A surface that mixes exposed hydrocarbon with charge poses a double problem: a binder must cover the greasy side chains without stranding the polar groups beside them. The site considered here, on a recombinase family protein from Clostridium, was such a surface, largely helical, with leucines and tyrosines lying among lysines.

The target sequence was: MNLTLLTTSNTSNDLAVIYTKLSFDKTKNLKTHFEDCKKCLNYTHLKLFKIYNDDSISKDTSLYSRIEFSKLINDAKMGKFSTIIVPSIDRLTRNYNEYLNLKLLLKKLNIKLIVANLYF

The starting design, a 71-residue minibinder, was: MSKKKKKFKAVLKRLKKGGNSDLAIIELLELYETIKESGEDTKPPAKEIKKFFKKNKDPNFKKYLKEIDVD

The two are predicted to dock like this:
């Protein structure tokens, strides 16, 4: 067995995280959202580092006030991963200004955003 | 035409019919980046983005276009 493969497979450049937000969405559950994101992991050959799930029911909670998203951003600033995967944009934000500020931050951190339902 | 470009056209058509929806604008921009990362020709979708958002008065939108290098 090649030990070199083990030592190189977990660099931050190969690591992705999944972010989800539960809501009153009656058409999907967490399992379905995971399946979409797992498809992206398989296609990109990225390794899953961590899953962040905000299960608050609050409909208009600001993106940066969310507990799990805040943890995600702190880990991103520490360089723990290189890619964020979300099932769909509406699980992340419906606010254009929040999206734009996030994209600018992710560019500074050299972190890629993948939106699973738009990827294929 | 690729699936990504077909989705881009579909979102753009929805925007033109329904006006400026924040979610649809976000989807359009994400599809543009996905097309760019795939190595496909970005000139036609970049032209459509600039054309559609020419009247956009949000000061951050022009910054975003510059940062993601929309042609």
């Amino acid at each position: 067995m090649n030990l070199t493969l083990l030592t190189t497979s977990n660099t931050s450049n190969d690591l992705a995280v999944i972010y989800t937000k539960l809501s009153f969405d009656k058409t999907k559950n967490l399992k379905t959202h995971f399946e979409d994101c797992k498809k992206c992991l398989n296609y990109t050959h990225l390794k899953l580092f961590k899953i962040y799930n905000d299960d608050s029911i609050s409909k208009d909670t600001s993106l940066y006030s969310r507990i799990e998203f805040s943890k995600l951003i702190n880990d991103a600033k520490m360089g723990k991963f290189s890619t964020i995967i979300v099932p769909s944009i509406d699980r992340l934000t419906r606010n254009y200004n929040e999206y734009l500020n996030l994209k600018l931050l992710l560019k500074k951190l050299n972190i890629k955003l993948i939106v699973a339902n738009l990827y294929f | 035409m690729s699936k990504k470009k077909k989705k881009f056209k579909a979102v753009l058509k929805r925007l033109k019919k329904g006006g400026n929806s924040d979610l649809a604008i976000i989807e359009l921009l994400e599809l543009y980046e996905t097309i760019k990362e795939s190595g496909e020709d970005t000139k036609p979708p970049a032209k459509e983005i600039k054309k559609f958002f020419k009247k956009n008065k949000d000061p951050n939108f022009k910054k975003y276009l510059k940062e993601i290098d929309v042609d």

All structures and binding effects described here came from computation, not experiment.

In the starting model, binder helix 2 ran across the target's Ile89, Tyr96, Tyr99 and Leu118 and offered glutamates to its Lys103, while helix 4 lay against its Leu100, Leu104 and Lys107. Throughout, residues numbered 89 or higher belong to the target and the others to the binder. Each step mutated the best design so far, called the parent.

The F61L variant looked like a better predicted binder than the starting design. In helix 4, Phe61 had rested against the target's Tyr96, whereas leucine only grazed Tyr96 and Leu100. Elsewhere, binder Glu33 gained a salt bridge to Lys107. Removing a rigid ring may have let the helices settle more comfortably, even at some cost in direct contact. This variant became the parent.

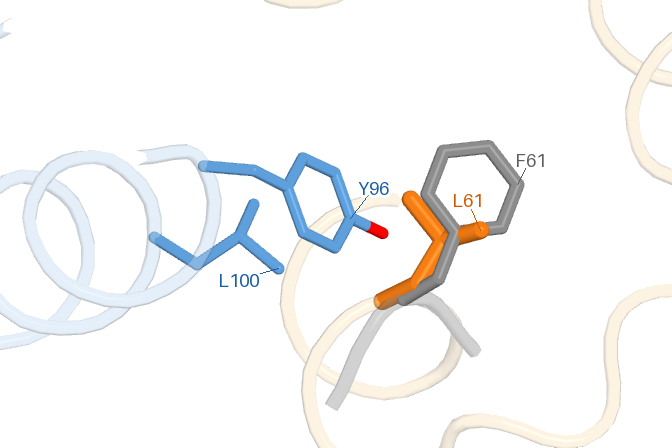
F61L beside target Tyr96 and Leu100, with the old side chain in gray, the new one in orange and target residues in blue. Throughout, dashed lines are the polar contacts of just the one model drawn; a bond that most other predictions lack is treated as absent in the text.

Compared with the parent, the binder carrying Y64R showed a loss of predicted affinity. Tyr64, in helix 4, had hydrogen-bonded to the target's Tyr99 and covered Leu100 and Lys103. Arginine lay against Tyr96 instead, and the binder also lost Glu33's bridge to Lys107 and Lys63's contact with Leu104. A positive charge probably suited this patch of leucines and lysines poorly, and Tyr64 was retained.

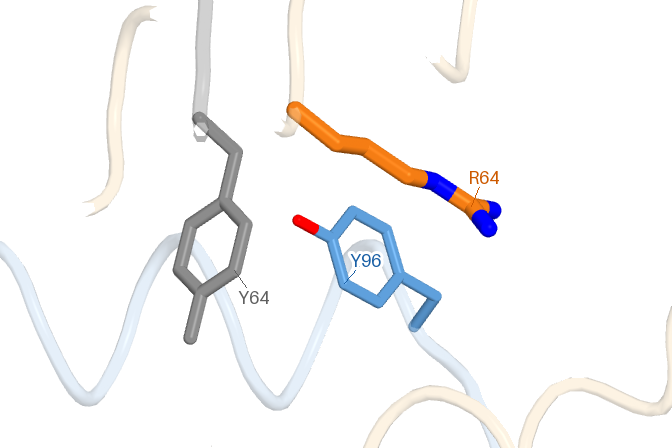
Y64R near target Tyr96, with the old binder superimposed on the new pose.

With E67A, the modelled grip on the target neither tightened nor loosened. In the parent, this helix 4 glutamate only brushed the target's Leu104 and Lys107, and alanine still brushed Leu104. An acid near a lysine evidently need not contribute much. The parent stood.

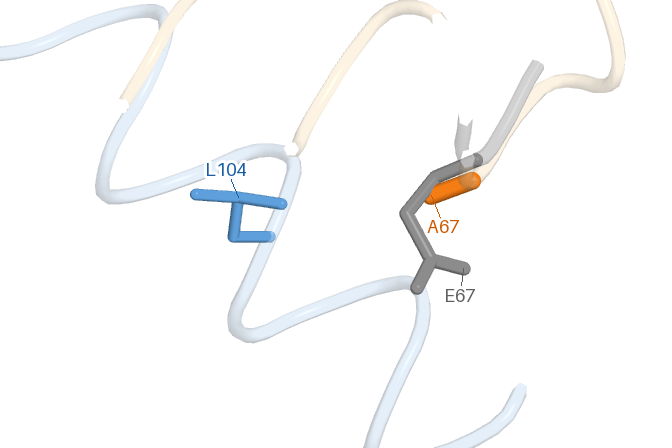
E67A beside target Leu104.

For E33Q, the prediction was about the same binding. Glu33, in helix 2, had formed salt bridges with the target's Lys103 and Lys107, whereas neutral glutamine found no lasting partner. Binder Glu37 also lost its bridge to Lys112, though Tyr64 gained packing against Tyr99. Exposed ion pairs often earn little more than they cost in lost hydration, which may explain the indifference. The mutation was not kept.

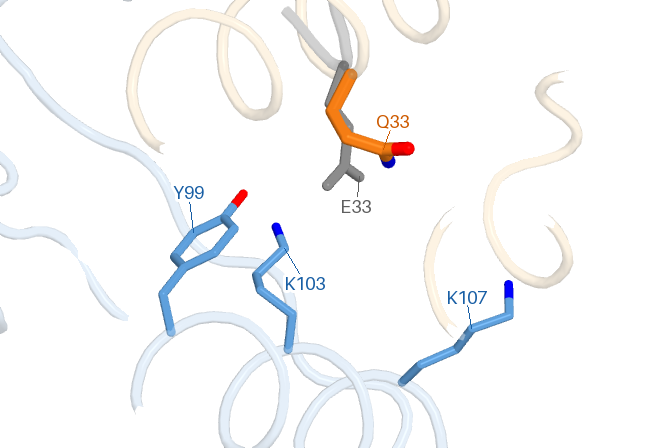
E33Q with target Tyr99, Lys103 and Lys107.

The Y64L variant looked neither better nor worse than the parent in predicted binding, and was set aside. Leucine gave up the hydrogen bond to the target's Tyr99 but nestled against that ring and Leu100, while binder Asp58 gained a hydrogen bond to Tyr96. Read alongside the arginine result, this suggested that nonpolar bulk mattered more at position 64 than the hydroxyl.

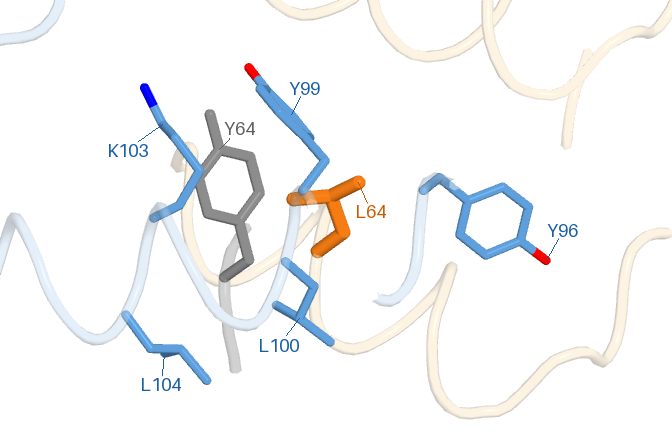
Y64L among target Tyr96, Tyr99, Leu100, Lys103 and Leu104.

Relative to the parent, the D22Y binder lost computed affinity and was discarded. Asp22, in helix 2, had both touched the target's Tyr96 and hydrogen-bonded to its backbone. Tyrosine preserved only the packing, and binder Tyr64 lost its bond to Tyr99 as well. A short carboxylate is well suited to accepting a backbone hydrogen bond, and a bulky ring apparently could not make up for it.

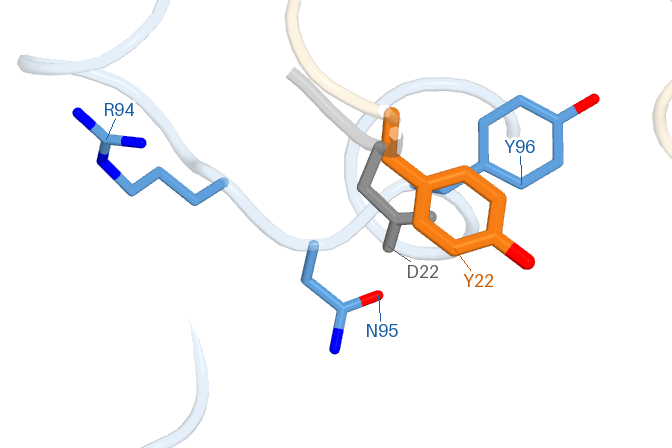
D22Y alongside target Arg94, Asn95 and Tyr96.

The predicted grip of the L29Q variant loosened. Both side chains reached from helix 2 to the target's Tyr99, but with glutamine the binder lost contacts elsewhere, including Glu30 with Ile89 and Glu33 with Lys107. A polar amide was probably a poorer cover for the ring than hydrocarbon, so Leu29 stayed.

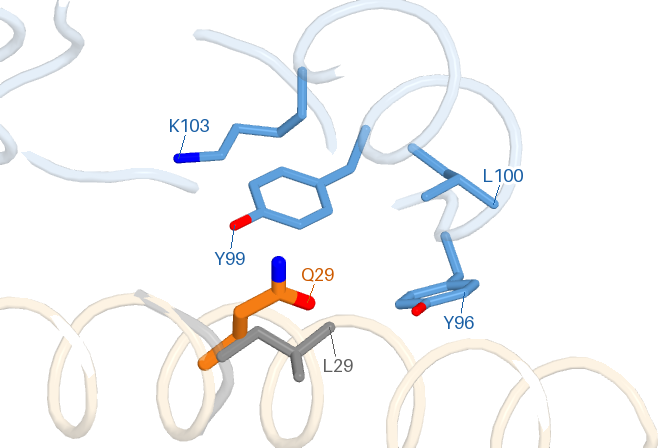
L29Q with target Tyr96, Tyr99, Leu100 and Lys103.

As for I25Q, the variant was predicted to bind better. Glutamine, like isoleucine, leaned from helix 2 onto the target's Tyr96. The differences lay elsewhere: binder Phe53 now met Tyr96 and Leu61 settled against Leu100, although Glu30 left Ile89. Removing a branch next to the backbone may have given these neighbours room to close in. F61L/I25Q became the parent.

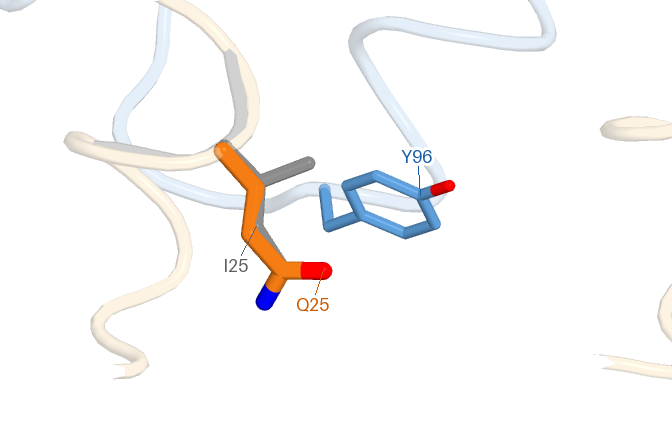
I25Q beside target Tyr96.

In the models, I49V looked like neither a stronger nor a weaker binder than the new parent. This helix 3 position made no persistent contact with the target as either residue, and the fold presumably tolerated losing a methyl group. The parent was unchanged.

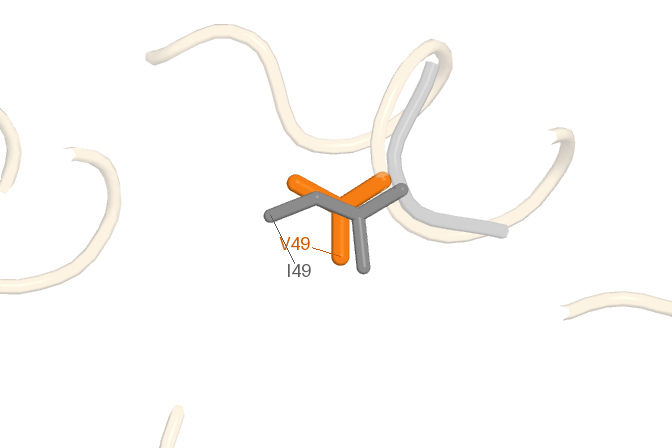
I49V, with no target residue near enough to be drawn.

Against the parent, the binder carrying I26T showed a drop in expected affinity and was rejected. From helix 2, threonine reached the same target residues as isoleucine, Ile89, Tyr96 and Tyr99, but binder Phe53 lost its hold on Tyr96. The smaller side chain probably filled this hydrophobic hollow less well and buried a hydroxyl there. Touching the same partners need not mean interacting equally well.

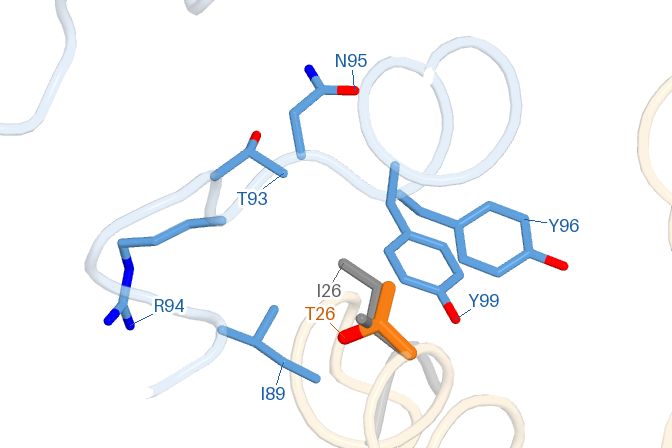
I26T among target Ile89, Thr93, Arg94, Asn95, Tyr96 and Tyr99.

The computed grip of E30Q held steady. Glu30, in helix 2, had hydrogen-bonded to the target's Tyr99 and formed a salt bridge with Lys103. Glutamine hydrogen-bonded to both, and also to the backbone of Leu113. Because an amide can donate as well as accept, the new bonding may have offset the lost charge. Glu30 remained.

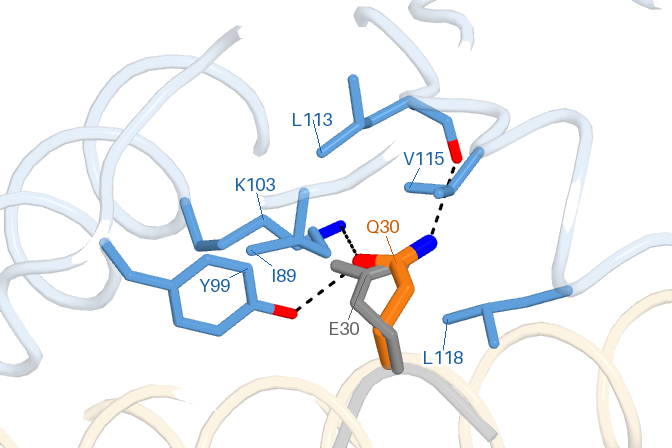
E30Q with target Ile89, Tyr99, Lys103, Leu113, Val115 and Leu118.

The verdict on P44L was much the same predicted binding. Neither residue at this helix 3 position engaged the target consistently. Replacing proline can stabilize a helix, but no benefit to binding emerged, and the mutation was left behind.

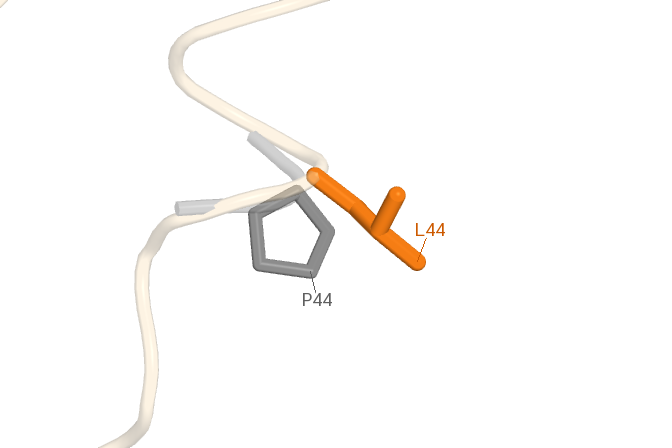
P44L, with no target residue within drawing range.

The E27N variant appeared to match the parent in predicted affinity and was not adopted. Glutamate and asparagine alike only skimmed the target's Ile89 and Leu118 from helix 2. Binder Leu23 and Ile26 picked up Arg94 while Leu23 released Ile89, apparently an even exchange.

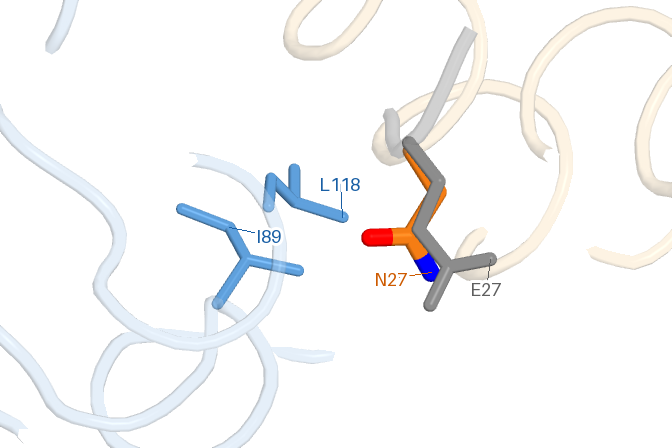
E27N near target Ile89 and Leu118.

Compared with the parent, L23Q brought no change in modelled affinity. Leu23, in helix 2, had sat against the target's Ile89 and Asp90, whereas glutamine made only glancing contact with these, Thr93 and Arg94. This partly polar rim seemed to accept either chemistry, and the parent kept its leucine.

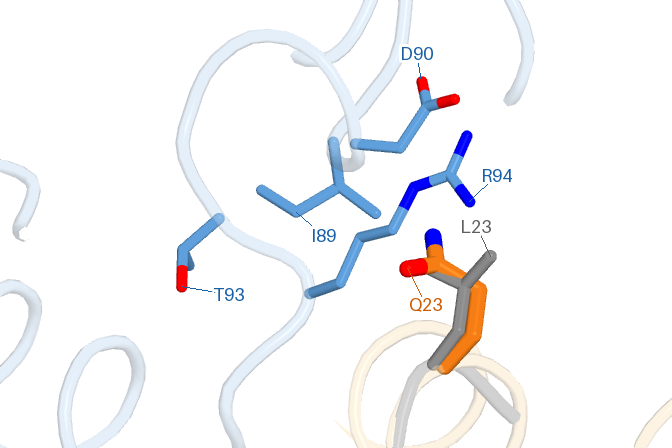
L23Q alongside target Ile89, Asp90, Thr93 and Arg94.

With I68Q, the predicted grip slackened. Ile68, in helix 4, had pressed against the target's Lys107. Glutamine made no stable contact, and binder Tyr64 lost its hydrogen bond to Tyr99. Lysine has a long hydrocarbon stem, which isoleucine may have covered while also bracing Tyr64 one turn away. The mutation was dropped.

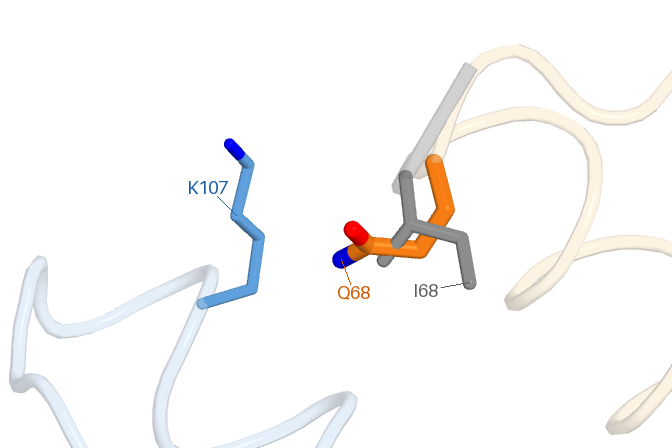
I68Q near target Lys107.

For F53Y, the prediction was weaker binding. Phe53 had reached from helix 3 to lie against the target's Tyr96, which tyrosine scarcely touched. The added hydroxyl may have lacked room or a partner and so displaced the ring. Phe53 was retained.

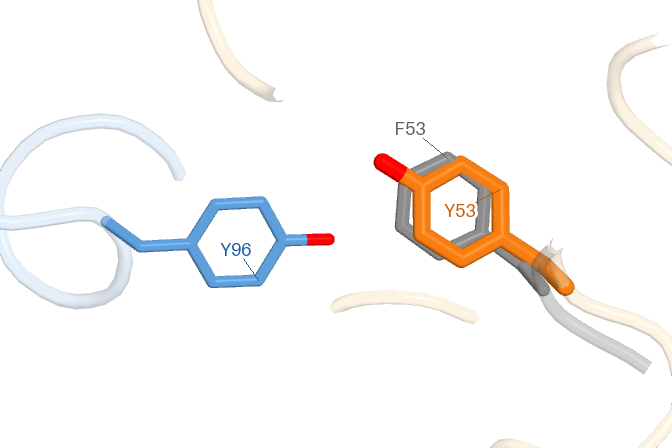
F53Y beside target Tyr96.

The best design overall was F61L/I25Q, predicted to bind far better than the starting design, with a confidently modelled interface.

Its sequence was: MSKKKKKFKAVLKRLKKGGNSDLAQIELLELYETIKESGEDTKPPAKEIKKFFKKNKDPNLKKYLKEIDVD

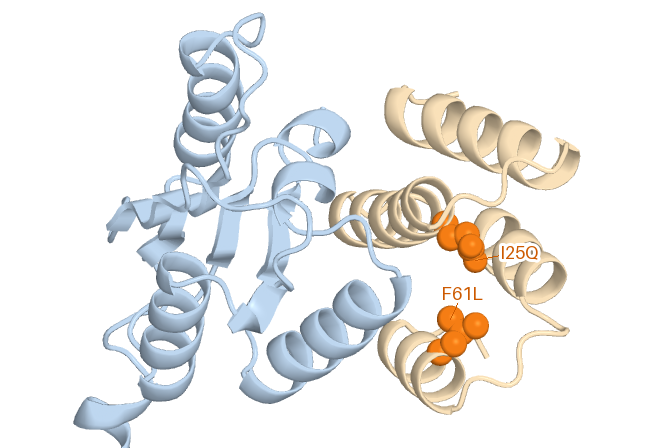
The whole final complex, with the target in pale blue, the binder in pale orange and the side chains changed by F61L/I25Q as orange spheres.

Taken together, the predictions favored a closely fitted, mostly nonpolar cover for the target's Ile89, Tyr96, Tyr99 and Leu100. On the binder, that meant Ile26, Leu29, Phe53 and either tyrosine or leucine at 64, flanked by Asp22 bonding to the Tyr96 backbone and Ile68 resting on Lys107. Fit appeared to count for more than sheer hydrophobic bulk near Tyr96, where glutamine was preferred to isoleucine at 25 and leucine to phenylalanine at 61. The charges at binder positions 27, 30, 33 and 67 were individually dispensable. The changes to avoid were added polarity at 26, 29, 53 or 68, a bulky ring in place of Asp22, and arginine at 64.